The binder covered a patch of loops and one short helix on a phosphotyrosine protein phosphatase I domain-containing protein from a Caldilineaceae bacterium. On that surface, a tryptophan and a phenylalanine lay among several acidic side chains.

The target sequence: MNTVLFVCTANRCRSPVAEALLKKHIAASPRPNAGDPPHRAEAETTAAHASDSAWLVRSAGTWAHTGLTAHPHTQMAANALGLDLQHHRSCGVEDIRPLSFFRLILTMERGHKESLCFEFPEIADRVYQLSELIGHQYDVPDPIGRSLARHRTMIQQIDELITAGLPQLVTLATGYATQEMAGTIPT

The starting design, a helical minibinder of 65 residues: MSKKKSKSTYKKMFIEGFKKNGFTDEEYINKLWELTISKGVDLFTEEEFNKMLNKYIERIKKRRQ

The two are predicted to dock like this:
Amino acid sequence: MNTVLFVCTANRCRSPVAEALLKKHIAASPRPNAGDPPHRAEAETTAAHASDSAWLVRSAGTWAHTGLTAHPHTQMAANALGLDLQHHRSCGVEDIRPLSFFRLILTMERGHKESLCFEFPEIADRVYQLSELIGHQYDVPDPIGRSLARHRTMIQQIDELITAGLPQLVTLATGYATQEMAGTIPT
Amino acid sequence: MSKKKSKSTYKKMFIEGFKKNGFTDEEYINKLWELTISKGVDLFTEEEFNKMLNKYIERIKKRRQ
């Protein structure tokens, strides 16, 4: 099972959006049908490398109340972009599951990553800042207390990071290195 | 009813709360504050902050068995 946790502070804005966006990307990647003709080996090979296992995607907060809905501005901005957050309920990183259950933990800020690695050193090897998926180390700013437009910008930024970082995300979550499939840069 | 306080007031409450619970390493307490809490803390009322602080201290105590 490919287990992914997104982490922000309160689990009401950024991390629920990231959870929903990754779920949308996974759902948009069709799997080979078991009844498909055997001559579709290329599609089956791609599915075997990309998503042979079921996915579990969750989100949590480093400083979260339990059971709160997504922020109203976040819900409004997400709904306008076709993301449904109505069933989200906030949860703390201490309450969601043992963090060792998650193969990949993605944080919105460097501060979240450092905090998790400090508090939970046993999982430090699976914690990444979201922008590290594309070789960067910048934060996704907290939109709390800001306009609806700022919430929309936050969603767009996360979507861009997940979309561009999806190959690395899949590699980290599945344990399959894309290096087997990708050539090195010619010298 | 419950009012928001300044960031410096919340930091003082944070440090005193940890000290009252047997944490004497101020460098450690300040690191927890800077890494986890200091951003966005001013969005809480004092009542909300105290509830979250107590929950957080208990979480850290469990980790420091």

Every structure and outcome here was computed, so each verdict on binding is a prediction, not a measurement.

## Step 1: Four hydrophobic positions

The binder received phenylalanine in place of Leu35, alanine in place of both Leu43 and Met52, and tyrosine in place of Leu53. On the target, Leu35 had touched Glu114, Leu43 had touched Ile144, Met52 had covered Trp63, Ala64 and His65, and Leu53 had met Trp63.

Predicted binding was reduced. No reliable pose emerged, and no single swap could be blamed.

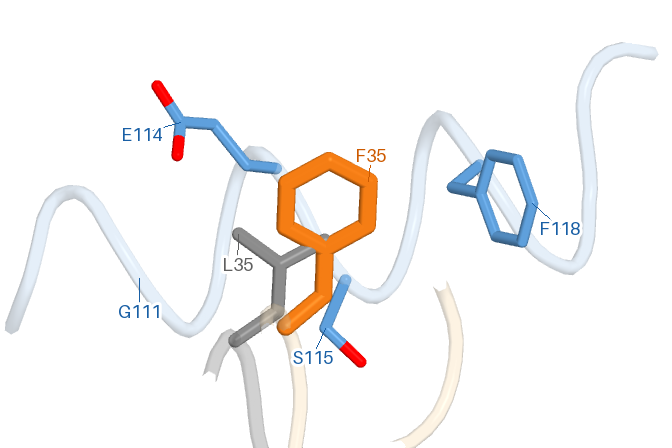
Phenylalanine (orange) in place of the binder's Leu35 (gray), with target residues Gly111, Glu114, Ser115 and Phe118 (blue). Dashes in these pictures mark polar contacts in a single prediction; the text goes by what most predictions agree on, which may be fewer bonds.

## Step 2: Positions 35 and 59

Again from the start, the binder took aspartate in place of Leu35 and phenylalanine in place of Arg59. Leu35 had rested on the target's Glu114, while Arg59, in helix 4, had made salt bridges to the target's Glu94 and Glu119 and a hydrogen bond to its Thr62 backbone.

This design underperformed in silico, and its placement was uncertain. Adding a negative charge and removing a positive one may both have been costly beside glutamates.

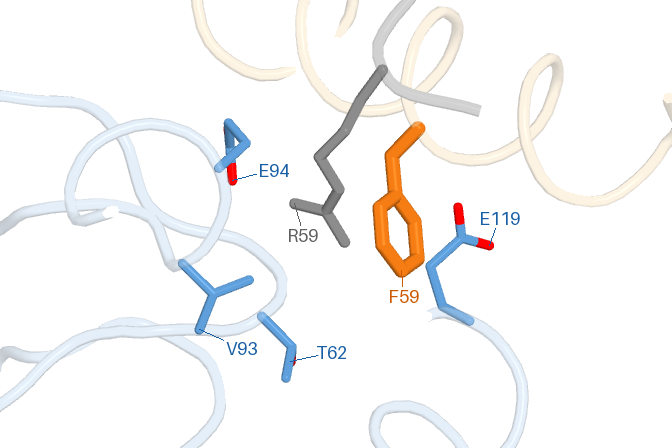
Phenylalanine in place of the binder's Arg59, with target Thr62, Val93, Glu94 and Glu119.

## Step 3: Two valines

Valine went in place of both Tyr28 and Ile37, binder residues that had leaned on the target's Phe118 and Trp63, respectively.

Predicted binding was essentially unchanged, so the starting design stayed. Each valine kept its aromatic partner, suggesting that smaller hydrophobic groups sufficed.

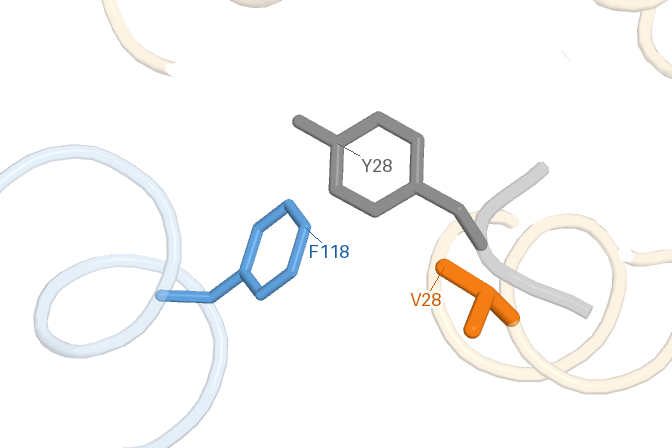
Valine in place of the binder's Tyr28, with target Phe118.

## Step 4: A hydroxyl at 44

This step put tyrosine in place of Phe44, a binder loop residue lying against the target's Trp63.

Predicted binding improved, making this the best design so far. The tyrosine kept that contact and also reached the target's His65, perhaps because the hydroxyl extended the ring toward a polar neighbor.

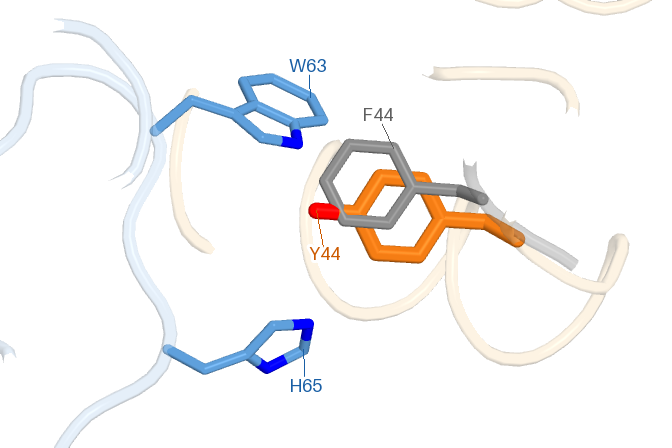
Tyrosine in place of the binder's Phe44, with target Trp63 and His65.

## Step 5: Histidine at 59

Next came histidine in place of the binder's Arg59, which had bridged the target's Glu94 and Glu119.

The variant was expected to be a weaker binder and had no trustworthy pose. Histidine is shorter and mostly neutral, so it probably could not serve both carboxylates.

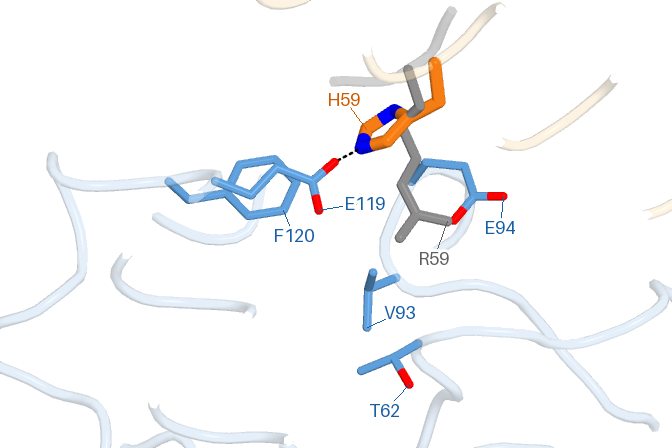
Histidine in place of the binder's Arg59, with target Thr62, Glu94 and Glu119.

## Step 6: Positions 43 and 63

The binder got phenylalanine in place of Leu43, which had touched the target's Ile144, and glutamate in place of Arg63, which had lain along the target's Glu119 and Phe120 and paired with its Glu122.

The result was a predicted loss. Phenylalanine still met Ile144, and glutamate still met Phe120, but now brought a like charge near Glu122. Repulsion was a plausible cause, though neither swap was tested alone.

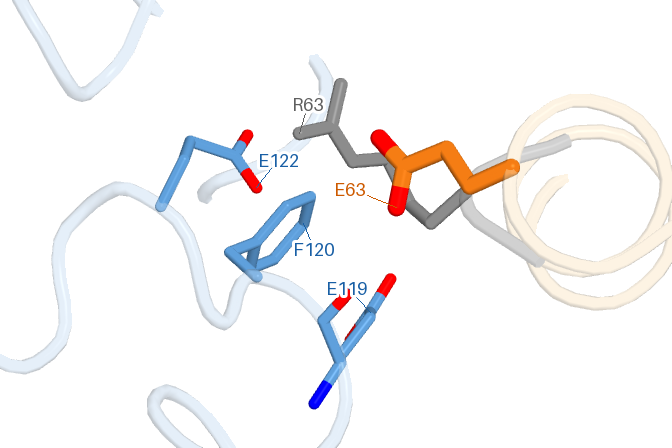
Glutamate in place of the binder's Arg63, with target Glu119, Phe120 and Glu122.

## Step 7: Methionine at 23

Here the swap was methionine in place of Phe23, a binder loop residue without lasting target contact.

Predicted binding stayed about level, and the swap was not kept. Methionine also stayed off the target, which likely explained the indifference, despite contact shifts elsewhere.

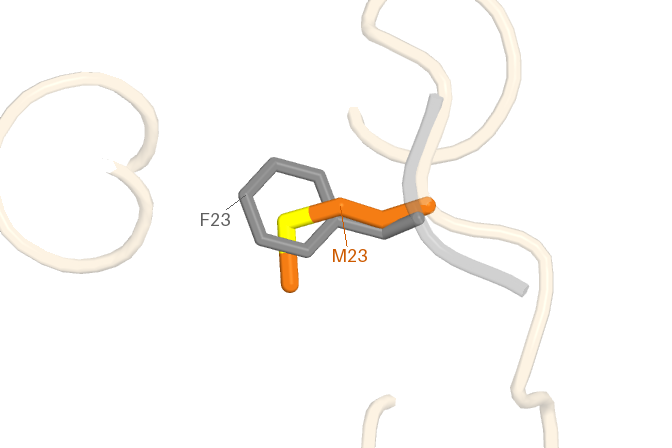
Methionine in place of the binder's Phe23, with the old binder overlaid on the new pose and no target residue near enough to draw.

## Step 8: Tyrosine at 59

The binder was given tyrosine in place of Arg59, the partner of the target's Thr62, Glu94 and Glu119.

Predicted binding fell sharply, and the complex could not be modeled with confidence. Like histidine, tyrosine lacks arginine's flexible, positively charged arm, which this acidic spot seemed to need.

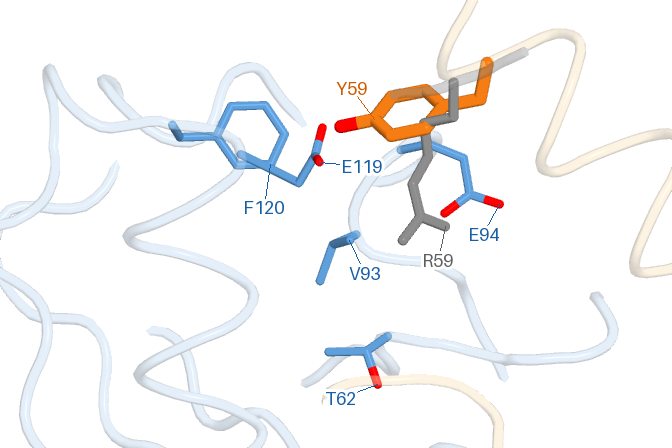
Tyrosine in place of the binder's Arg59, with target Thr62, Glu94 and Glu119.

## Step 9: Leucine at 52

In the binder's helix 4, leucine went in place of Met52, which had covered the target's Trp63, Ala64 and His65.

This variant outperformed in silico and became the best design so far. Leucine touched the same residues. Meanwhile, the binder's Lys39 paired with the target's Asp139, and its Lys55 regained a hydrogen bond to the target's Ala64 backbone. The less flexible leucine may have seated the helix better.

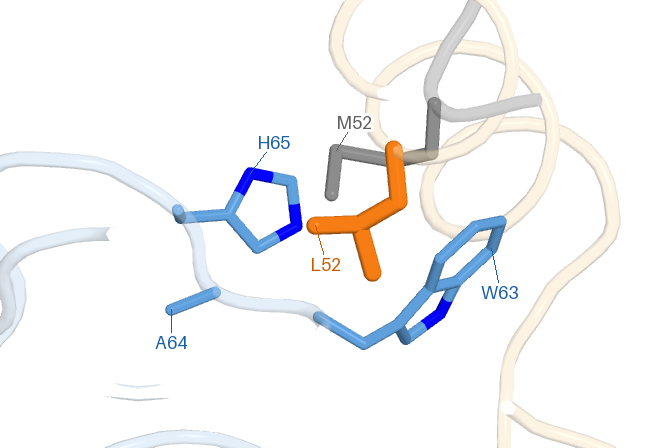
Leucine in place of the binder's Met52, with target Trp63, Ala64 and His65.

## Step 10: Lysine at 52

The binder then took lysine in place of Leu52, on that same target stretch from Trp63 to His65.

A large predicted loss followed. Lysine bonded to the target's Ala64 backbone and paired with Glu94, but left His65, and the binder's Lys55 and Arg59 lost their hydrogen bonds to the target backbone. The new polar contacts apparently did not repay that disruption.

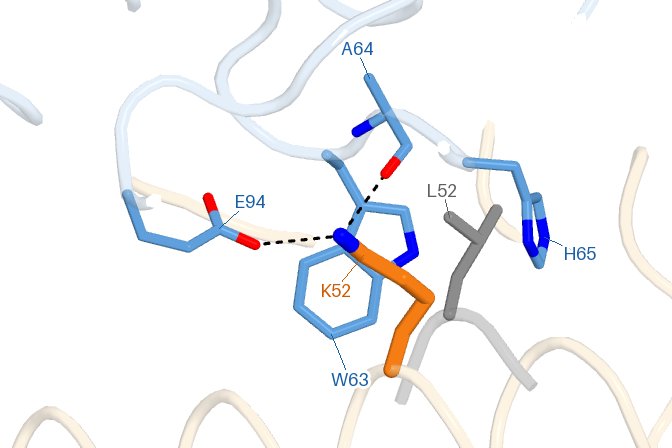
Lysine in place of the binder's Leu52, with target Trp63, Ala64, His65 and Glu94.

## Step 11: Isoleucine at 52

This step tried isoleucine in place of the binder's Leu52, again facing the target's Trp63, Ala64 and His65.

It was expected to be a much weaker binder. Isoleucine kept those partners, although the binder's Lys55 lost its bond to Ala64. Branching nearer the backbone may have spoiled the fit, but the contacts hardly explained so large a drop.

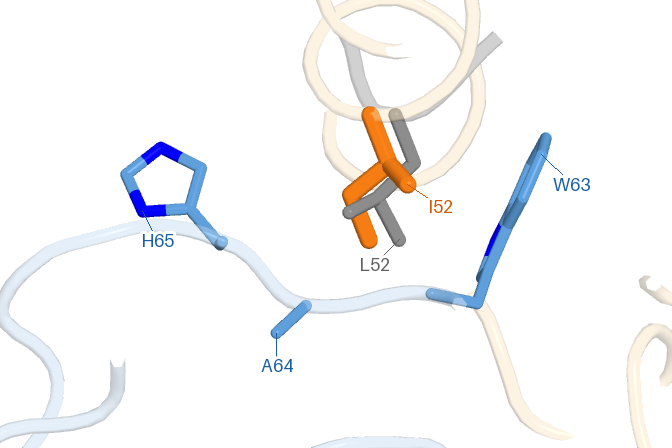
Isoleucine in place of the binder's Leu52, with target Trp63, Ala64 and His65.

## Step 12: Lysine at 35

Helix 2 of the binder received lysine in place of Leu35, which had rested on the target's Glu114, Ser115 and Phe118.

Predicted binding was reduced. Lysine formed a salt bridge with Glu114 but gave up Phe118, suggesting that hydrophobic packing mattered more here than a charge pair.

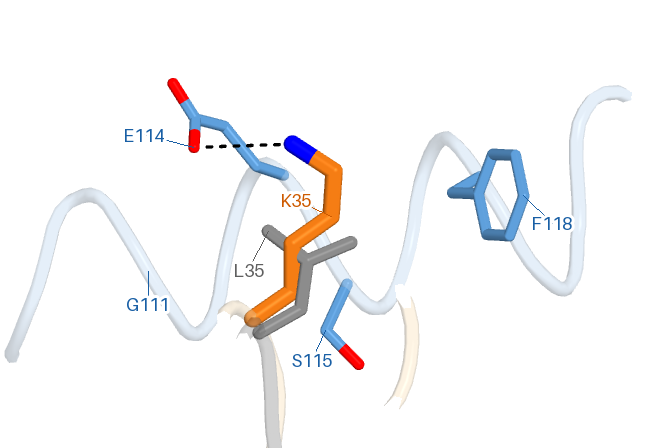
Lysine in place of the binder's Leu35, with target Glu114, Ser115 and Phe118.

## Step 13: Positions 14, 36, 40 and 63

The binder took tyrosine in place of Phe14, glutamine in place of Thr36, alanine in place of Gly40 and asparagine in place of Arg63. Phe14 had touched the target's Trp63, Thr36 had hydrogen-bonded to its Ser115, and Gly40 had no regular partner. Arg63 had engaged the target's Glu119, Phe120 and Glu122.

Together they gave a predicted gain, and all were carried forward. The longer Gln36 hydrogen-bonded to the target's Thr9 and Thr62 and lay against Gly111 and His112. Ala40 grazed the target's Thr9, while Tyr14 had no steady contact. Asn63 bonded to the target's Glu119 and kept Phe120, without the Glu122 salt bridge. Glutamine's reach may have helped, but credit belonged to the set.

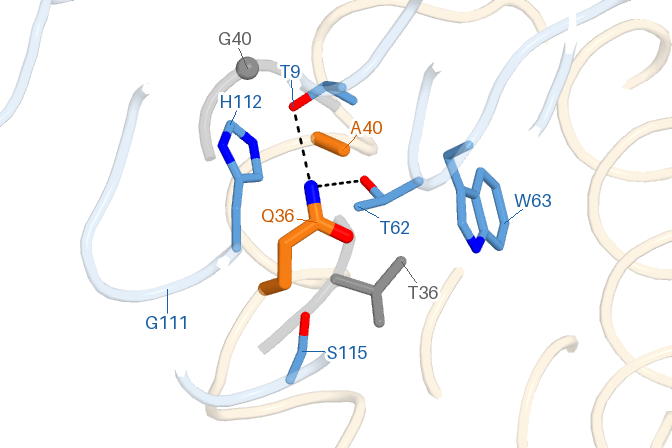
Glutamine in place of the binder's Thr36 and alanine in place of Gly40, with target Thr9, Thr62, Trp63, Gly111, His112 and Ser115.

## Step 14: Positions 37 and 58

The swaps were valine in place of the binder's Ile37, which had touched the target's Trp63, and lysine in place of its Glu58, which had no persistent contact.

Predicted binding improved, and both were kept. Val37 stayed on Trp63, now joined by the binder's Ala40, while its Leu43 moved from the target's Ile144 to Thr9. Lys58 made no steady contact, but its charge may have suited the acidic surface from a distance. The two effects could not be separated.

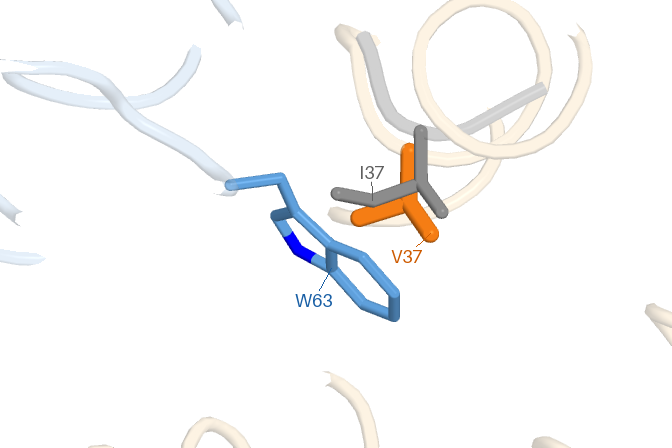
Valine in place of the binder's Ile37, with target Trp63.

## Step 15: Positions 35 and 51

Proline went in place of the binder's Leu35, which had covered the target's Glu114, Ser115 and Phe118, and asparagine in place of its Lys51, which had only brushed the target's His65.

The pair underperformed badly in silico. Proline touched the target's Gly111 and Glu114 but lost Ser115 and Phe118, and Asn51 had no steady partner. Proline also strains helices, making it the likelier, though unproven, cause.

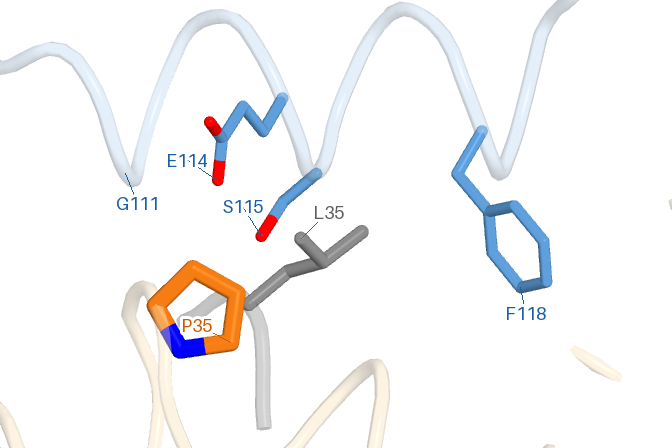
Proline in place of the binder's Leu35, with target Gly111, Glu114, Ser115 and Phe118.

## Step 16: Phenylalanine at 52

This step placed phenylalanine in place of the binder's Leu52, over the target's Trp63, Ala64 and His65.

Predicted binding declined. The ring kept those contacts, but the bond from the binder's Lys55 to Ala64 disappeared, as it had with lysine and isoleucine. Leucine's particular shape seemed to accommodate its neighbors best.

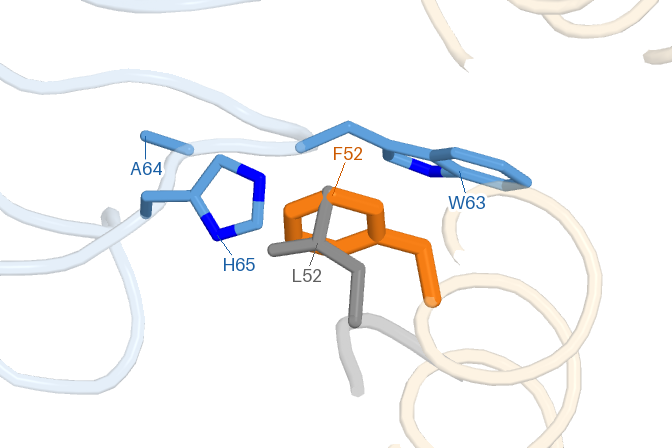
Phenylalanine in place of the binder's Leu52, with target Trp63, Ala64 and His65.

## Step 17: Revisiting position 44

The binder received phenylalanine in place of Tyr44, which by now both leaned on the target's Trp63 and hydrogen-bonded to its backbone.

The reversal brought a predicted loss. The packing survived but the hydrogen bond did not, supporting a role for the hydroxyl.

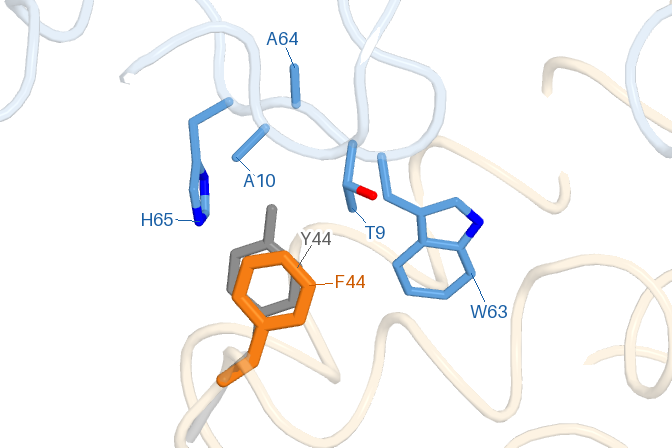
Phenylalanine in place of the binder's Tyr44, with target Trp63, Ala64 and His65.

## What the predictions favored

The overall best came from step 14. It had a confidently modeled interface and was expected to be a far stronger binder than the start.

Its sequence: MSKKKSKSTYKKMYIEGFKKNGFTDEEYINKLWELQVSKAVDLYTEEEFNKLLNKYIKRIKKNRQ

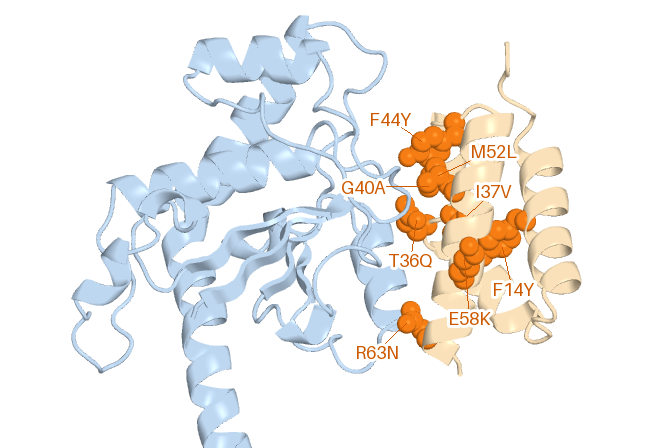
The final complex, with the target pale blue, the binder pale orange and side chains differing from the start as orange spheres.

The predictions favored a hydrophobic cradle for the target's Trp63, built from binder residues Val37, Ala40, Val41, Tyr44, Phe49, Leu52, Leu53 and Tyr56. Detail mattered: position 44 preferred a ring with a hydroxyl, and position 52 preferred leucine over methionine, lysine, isoleucine or phenylalanine. The target's Phe118 formed a second hydrophobic site, met by the binder's Tyr28, Lys31, Leu32 and Leu35.

Around these sites, the models favored positive charges, with the binder's Arg59 between the target's Glu94 and Glu119, and its Lys55 beside the target's Glu94 and Asp95. Neutral amides at binder positions 36 and 63 supplied hydrogen bonds, though they were tested only in a group.

The predictions argued against rings at binder position 59, against trading hydrophobic packing for a salt bridge at 35 or 52, and, less certainly, against proline at 35 or acidic side chains facing the target's glutamates.